# Reading a Nanobody Interface on a Putative Integrase-Resolvase

The starting design is a nanobody that rests its three CDR loops and part of its framework against a mostly helical surface of the target, a putative site-specific integrase-resolvase from Paracoccaceae. Every structure and outcome here is computed rather than measured.

Target sequence: MNAPEYRPPPHDANADPLLSDWMDRQELAETLGISVETLRRWQAQGIGPPLAKLGRRVLYRREAVRQWMVTREMGWGESQ

Starting nanobody: EVQLVESGGGLVQAGGSLRLSCVASGIDLENEILAWYRQPPGNERDWVATIFRGWTRYADSVKGRFTVSRDNAKNTLYLQMNSLEPEDTATYYCWDLTNSIWGQGTLVTVSS

The predicted pose of the binder on its target:
């Protein structure tokens, strides 16, 4: 295996303090327990969390992710 | 001010169980995305589990052994750890996605 992967702490304002309320795709995927590829697929399908592009970076605003989770009730813990 | 305080760590023999607690203040946990992470000695933090309401996810290394849960009345997040192995030795942290706030951590040591 090659050089260690860059992976900022998933919970830190990592390399750009102006974007401290944002997380990259890798951080979000890890936090949600899903793959980066799943997030890319959701983005292509228009069903994922709101995102922004800043140059080549795809960023997710933390509060927007939380709000997206709230509105996408999928029977989490519910008995219908 | 949002604060998270972990507790419940300690020394346990392999095969044993522990329950960690994370008490929150300044935030209502019901609508927060909350996670447990762990940092083994000399290594980076690794994701363990995430909970949002009734939705949970687990790292493959802990599935079936660890259970994350919460008690809204006590504003507390729990991690029940069963069938502990020496590789589970780490400092365990709770974390809130929205505020990006960590607790101070609680050390779990699993002896062989």
């Amino acid at each position: 295996m090659n050089a260690p992967e860059y992976r900022p702490p998933p919970h830190d304002a990592n390399a750009d303090p102006l974007l401290s309320d944002w997380m990259d795709r890798q951080e979000l995927a890890e936090t949600l327990g899903i793959s980066v590829e799943t997030l890319r697929r959701w983005q292509a399908q228009g069903i994922g969390p709101p995102l922004a592009k800043l140059g080549r970076r795809v960023l997710y605003r933390r509060e927007a992710v939380r709000q997206w989770m709230v509105t996408r009730e999928m029977g989490w813990g519910e008995s219908q | 001010e949002v604060q998270l305080v972990e507790s419940g760590g300690g020394l346990v023999q392999a095969g044993g169980s522990l329950r960690l607690s994370c008490v929150a203040s300044g935030i209502d946990l019901e609508n927060e995305i909350l996670a447990w992470y762990r940092q083994p000695p000399g290594n980076e933090r690794d994701w363990v589990a995430t909970i949002f309401r009734g939705w949970t996810r687990y790292a493959d290394s802990v599935k079936g052994r660890f259970t994350v849960s919460r008690d809204n009345a006590k504003n507390t997040l729990y991690l029940q750890m069963n069938s502990l192995e020496p590789e589970d030795t780490a400092t365990y942290y709770c974390w809130d996605l929205t505020n990006s706030i960590w607790g101070q951590g609680t050390l779990v040591t699993v002896s062989s």

Numbering is sequential along each chain and follows no antibody scheme. In CDR2, F52 and W55 cover a hydrophobic patch of target L32, M69, V70 and W76, while R53 forms a salt bridge with target E73. Binder Y37 and T50 hydrogen-bond to target T31. CDR1 meets target V65, R66 and M69, and CDR3 lies against target M23, T31 and R62.

Each mutant is built on and compared with the baseline, the best design so far.

## CDR2 and the loops around target R66

Problem: What does G54->S + T98->N do to the starting design?

Solution: It is predicted to be helpful and becomes the baseline. In CDR3, T98 only grazes target R62, E63 and R66, whereas N98 packs against the latter two and hydrogen-bonds to both the side chain and backbone of E63. Position 54 in CDR2 has no steady contact either way, so the new amide is the likelier cause, though it is not tested alone.

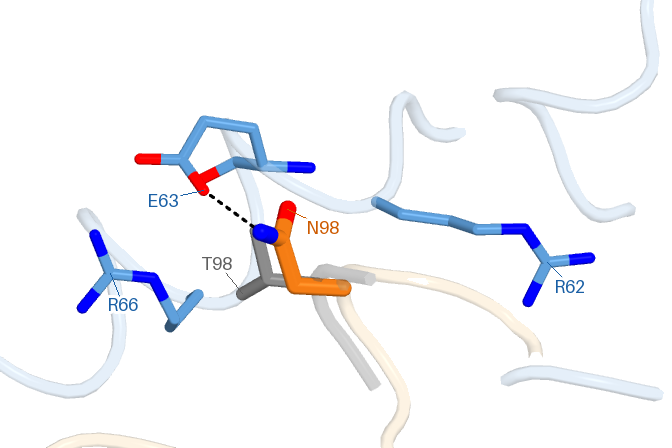
T98->N beside target R62, E63 and R66, with the old side chain gray, the new one orange and target residues blue. Throughout, dashed lines are the polar contacts of just the one model drawn; the discussion ignores those that don't recur across predictions.

Problem: How does E32->D + W55->R + S100->A fare?

Solution: It is less likely to bind, by the model, and has no reliable pose. Baseline W55 covers target L32, M69 and W76, S100 meets target R62, and E32 brushes target R66. Charged arginine plausibly suits the hydrophobic patch poorly.

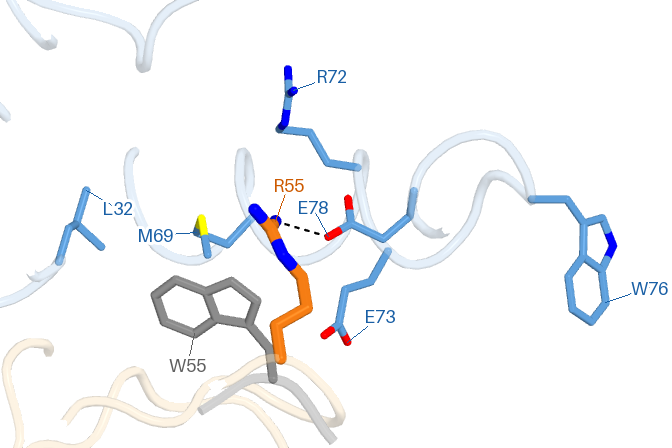
W55->R near target L32, M69, E73 and W76.

Problem: What follows from L29->V + E32->D + L97->N?

Solution: The set is predicted to be harmless but no improvement, so the baseline stays. N97 retains leucine's contacts with target M23 and T31 and hydrogen-bonds to target R62, which binder S100 stops touching. V29 and D32 in CDR1 make no steady contact. Target R66 gains packing from binder F52 but lies near the like charge of binder R53, so gains and losses may cancel.

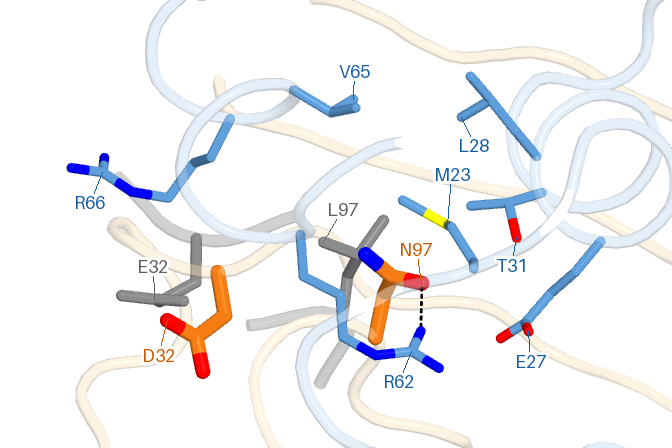
L97->N and E32->D with target M23, T31, R62 and R66.

Problem: How does E32->A + W55->R compare with the baseline?

Solution: By the model, it is far less likely to bind. No dependable pose emerges. Binder E32 has only a glancing contact with target R66 to lose, so suspicion again falls on removing tryptophan's broad ring from the hydrophobic patch.

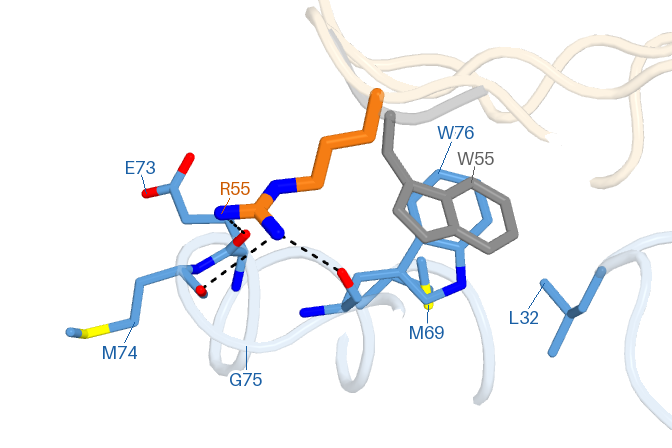
W55->R with target L32, M69 and W76.

Problem: What is the effect of N31->Q + E32->D, both in CDR1?

Solution: The pair is predicted to be harmful, and its placement is uncertain. Binder N31 hydrogen-bonds to target R66 through its backbone, which glutamine could also do, and E32 hardly reaches that residue. The contacts do not explain this result.

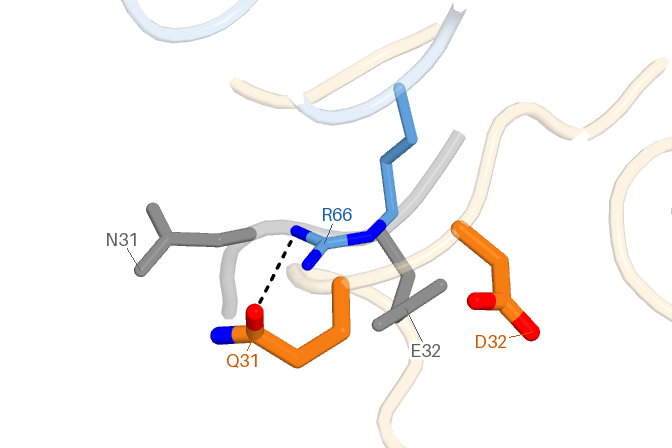
N31->Q and E32->D beside target R66.

## Contacts from target T31 to E73

Problem: What happens with T50->S + F52->V in CDR2?

Solution: This mutant is predicted to be very harmful and cannot be placed confidently. Baseline T50 packs against target T31 and bonds to its backbone, while F52 rests on target M69 and V70. Serine keeps the hydroxyl but drops a methyl, and valine lacks the ring's reach, so both probably leave gaps.

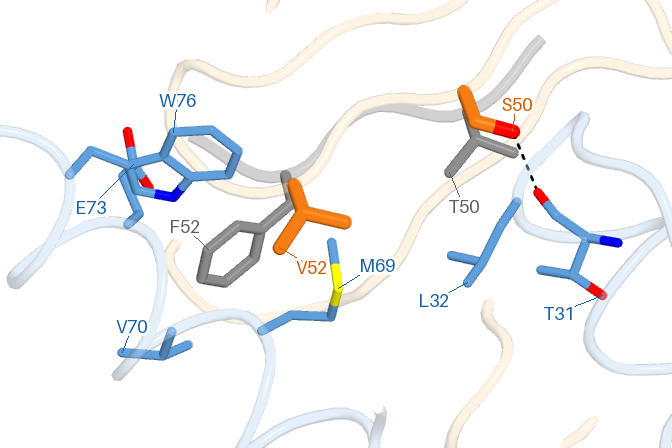
F52->V and T50->S with target T31, M69 and V70.

Problem: How does T50->I + R53->T + S100->T turn out?

Solution: Binding is much less likely, by the model, with no trustworthy pose. Isoleucine has no hydroxyl to offer the backbone of target T31, and threonine cannot replace the salt bridge from R53 to target E73. Either loss could outweigh the mild change at position 100, beside target R62.

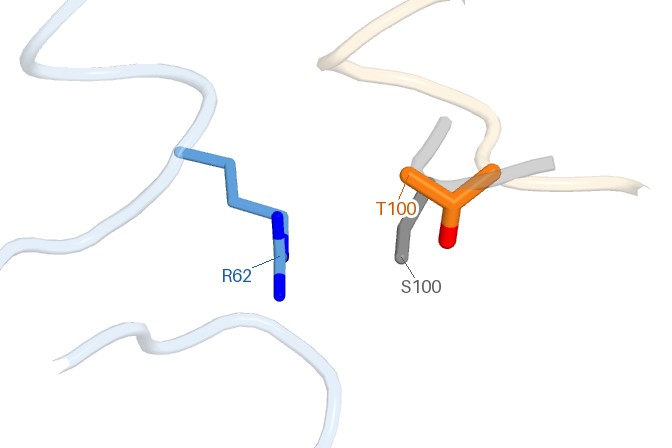
S100->T near target R62, with the mutant laid onto the baseline's pose.

Problem: What does W55->R + L97->G + S100->A do?

Solution: It is predicted to be severely harmful, leaving the pose unresolved. The aromatic cover on target L32, M69 and W76 goes, as does the leucine against target M23, T31 and R62, and position 100 loses its hydroxyl. CDR2 and CDR3 probably weaken together.

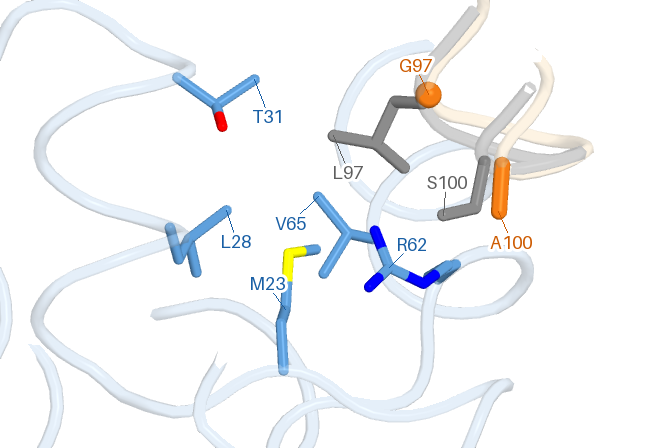
L97->G and S100->A near target M23, T31 and R62, overlaid on the baseline's pose.

Problem: What comes of L97->Y + N98->L in CDR3?

Solution: The model makes this mutant far less likely to bind and finds no firm placement. Tyrosine may be too large for leucine's space among target M23, T31 and R62. Leucine at 98 resembles asparagine in size, but its side chain cannot hydrogen-bond to target E63.

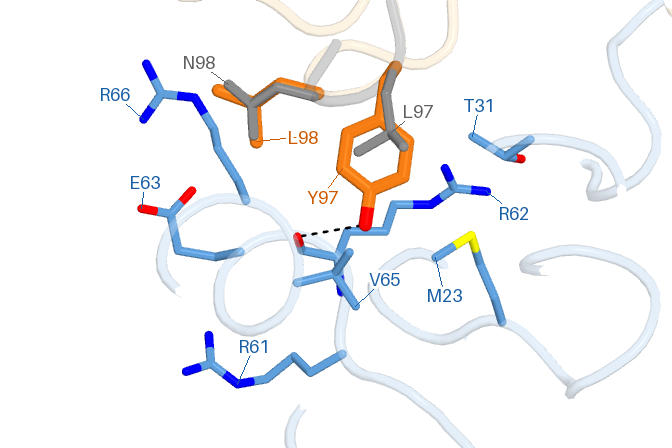
L97->Y and N98->L with target M23, T31, R62 and E63.

Problem: How does N31->D + F52->Y fare?

Solution: It is predicted to be very harmful, with no reliable pose. Aspartate might seem to suit target R66, but the existing bond from N31 uses the backbone and needs no charge. Tyrosine adds a hydroxyl where F52 meets target M69 and V70, and burying it there may be costly.

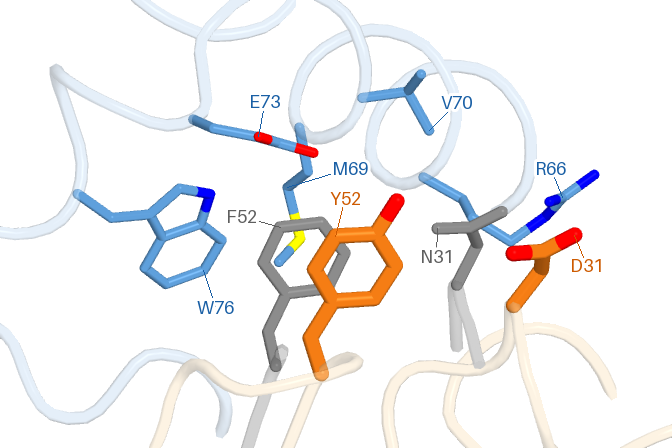
F52->Y and N31->D with target R66, M69 and V70.

Problem: What about L97->F + S100->A?

Solution: The mutant is much less likely to bind, by the model, and its position is unsettled. Both original residues touch target R62, and L97 also meets target M23 and T31. Phenylalanine preserves hydrophobicity, so, as with tyrosine, shape may be the trouble, although the alanine could contribute.

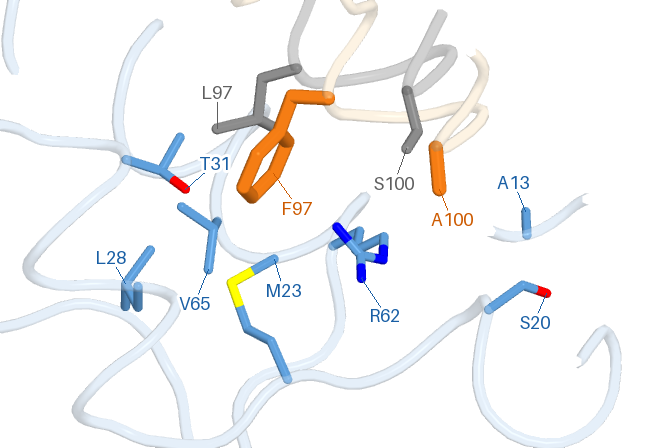
L97->F and S100->A among target M23, T31 and R62.

Problem: What is the result of R57->I + N98->L?

Solution: These substitutions are predicted to be strongly harmful, and no convincing complex forms. In the baseline, R57 of CDR2 lies against target G33, and N98 bonds to target E63. A second setback involving L98 suggests that this charged region prefers a polar partner.

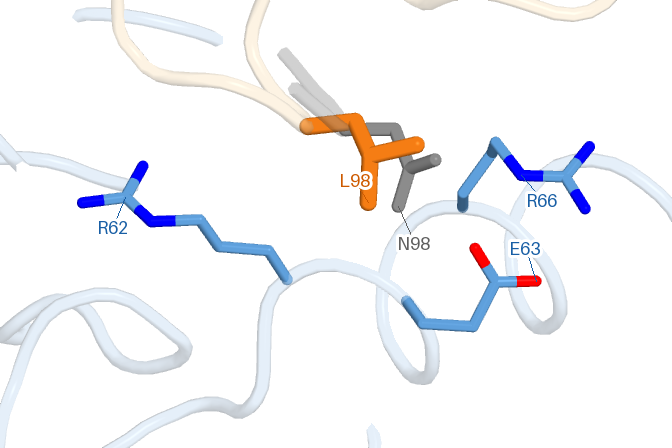
N98->L beside target R62, E63 and R66.

## The hydrophobic patch and its polar neighbours

Problem: How does E32->P + W55->I compare?

Solution: It is less likely to bind, by the model. I55 touches target E73 and W76 but misses L32 and M69, suggesting that a smaller hydrophobic group cannot span the patch. P32 still only skims target R66. Binder L29 gains contact with that arginine, while N98 loses its bond to the side chain of target E63.

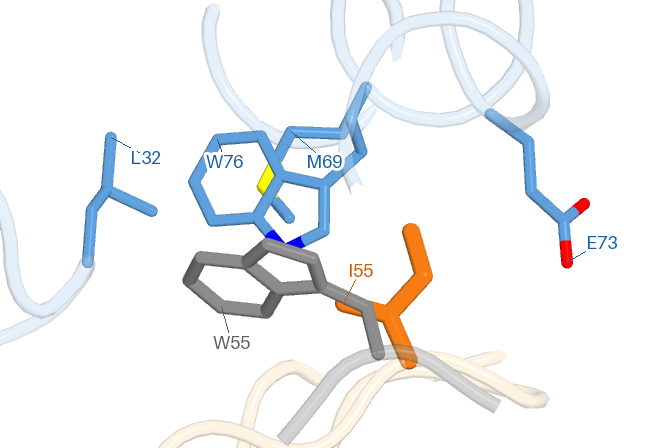
W55->I with target L32, M69, E73 and W76.

Problem: What follows from I33->T + N98->G?

Solution: The pair is predicted to be very harmful and yields no dependable pose. Threonine puts a smaller, polar group where I33 of CDR1 meets target M69. Glycine removes the amide that engages target E63 and may also loosen CDR3.

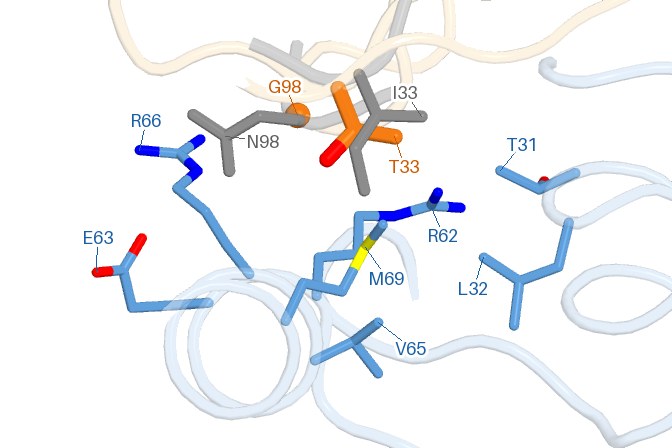
I33->T and N98->G with target E63, R66 and M69.

Problem: What happens with N31->Q + L97->N + S100->T?

Solution: This mutant is more likely to bind, by the model, and becomes the baseline. Q31 preserves the backbone bond to target R66. N97 gives up target M23, stays against T31 and hydrogen-bonds to R62. Binder T100 keeps the packing on that arginine and N98 joins in, while W95 leaves target T31. Target R66 again sits against binder F52 and near R53. The earlier N97 mutant loses the contact at position 100, so retaining it may matter, but no substitution is isolated.

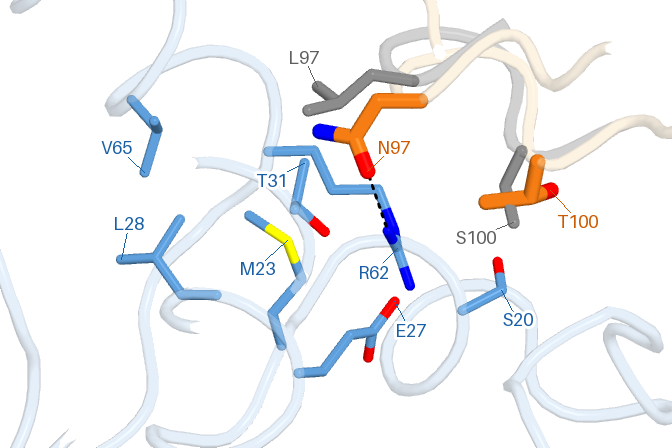
L97->N and S100->T among target M23, T31 and R62.

Problem: What is the effect of E32->D + T56->I?

Solution: It is predicted to be helpful, and both substitutions enter the baseline. Neither position touches the target steadily, before or after. Nearby, binder S54 gains contact with target W76, and W55 reaches target I34 and bonds to the backbone of target L32. Binder N98 loses its packing on target R62 and a bond to E63. The benefit seems indirect, perhaps through a reseated CDR2.

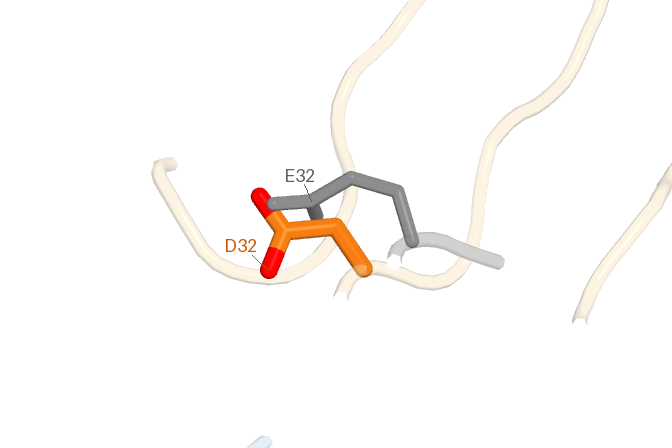
E32->D, with no target residue close enough to be drawn.

## The edges at target W76 and R66

Problem: How does F52->Y + S54->Y turn out?

Solution: By the model, binding is far less likely, and the pose is uncertain. Baseline F52 lies on target R66, M69 and V70, while S54 now bonds to target E73 and touches W76. A ring may crowd serine's niche, and Y52 again brings a hydroxyl to a largely nonpolar site.

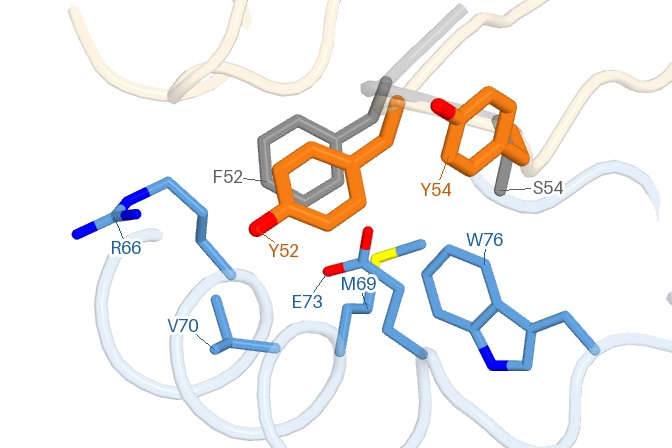
F52->Y and S54->Y with target M69, V70, E73 and W76.

Problem: What does R57->K + N98->S do?

Solution: It is predicted to be harmful. Lysine keeps the charge but only brushes target L32 and G33, where arginine rests on G33. S98 trades packing against target R66 for a hydrogen bond. That gain apparently cannot offset losses elsewhere: binder W47 loses its bond to the backbone of target E30, S54 leaves target W76, and W55 leaves target I34.

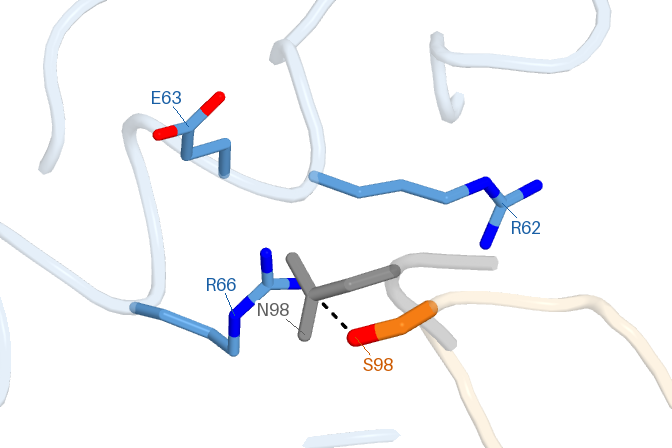
N98->S beside target R62, E63 and R66.

Problem: What comes of Q31->D + S54->I?

Solution: The combination is predicted to be very harmful, with no reliable placement. Q31 hardly touches target R66 in this baseline, whereas S54 engages target E73 and W76. Branched isoleucine cannot supply serine's hydrogen bond and may not fit, though D31 also appears in an earlier setback.

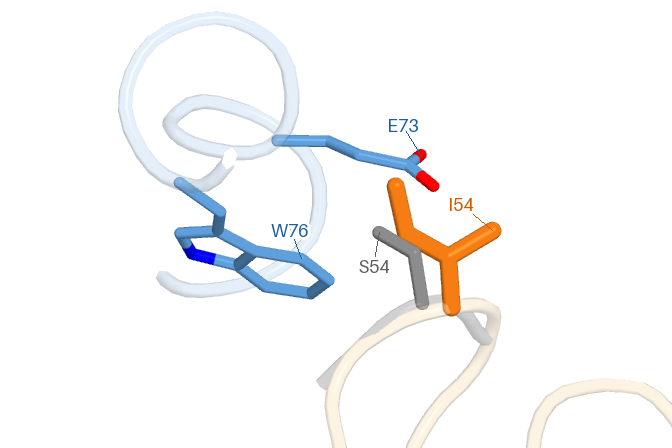
S54->I near target E73 and W76, with the mutant laid onto the baseline's pose.

## The whole interface

The best design carries N31->Q + E32->D + G54->S + T56->I + L97->N + T98->N + S100->T. By the model, it is far more likely to bind than the start, and its interface is predicted with confidence.

Final nanobody: EVQLVESGGGLVQAGGSLRLSCVASGIDLEQDILAWYRQPPGNERDWVATIFRSWIRYADSVKGRFTVSRDNAKNTLYLQMNSLEPEDTATYYCWDNNNTIWGQGTLVTVSS

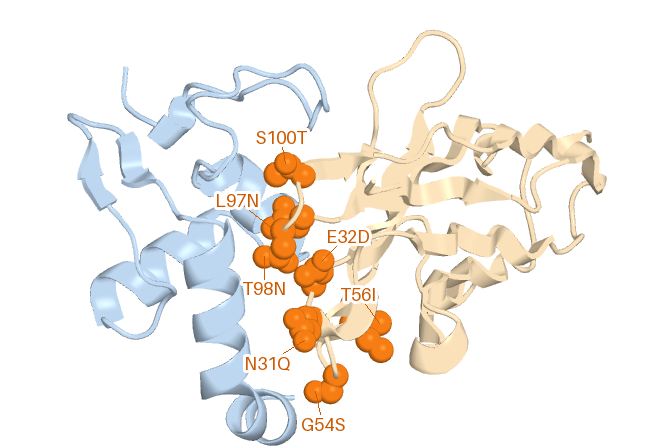
The final complex, with the target pale blue, the binder pale orange and side chains that differ from the start as orange spheres.

Every mutant combines substitutions, so preferences at single positions are inferences. The predictions favor a hydrophobic core of binder I33, F52 and W55 around target M69, with the tryptophan spanning target L32, I34 and W76. Polar partners border it: binder T50 for the backbone of target T31, and positive R53 and small S54 for target E73. Framework Y37 and W47 hold target E30, and binder R57 rests on target G33. In CDR3, the predictions favor modest polar side chains, N97, N98 and T100, against target R62 and R66.

They disfavor arginine or isoleucine at binder position 55, valine or tyrosine at 52, bulk at 54, aromatic rings or glycine at 97, aspartate at 31, and giving up T50, R53 or the amide at 98.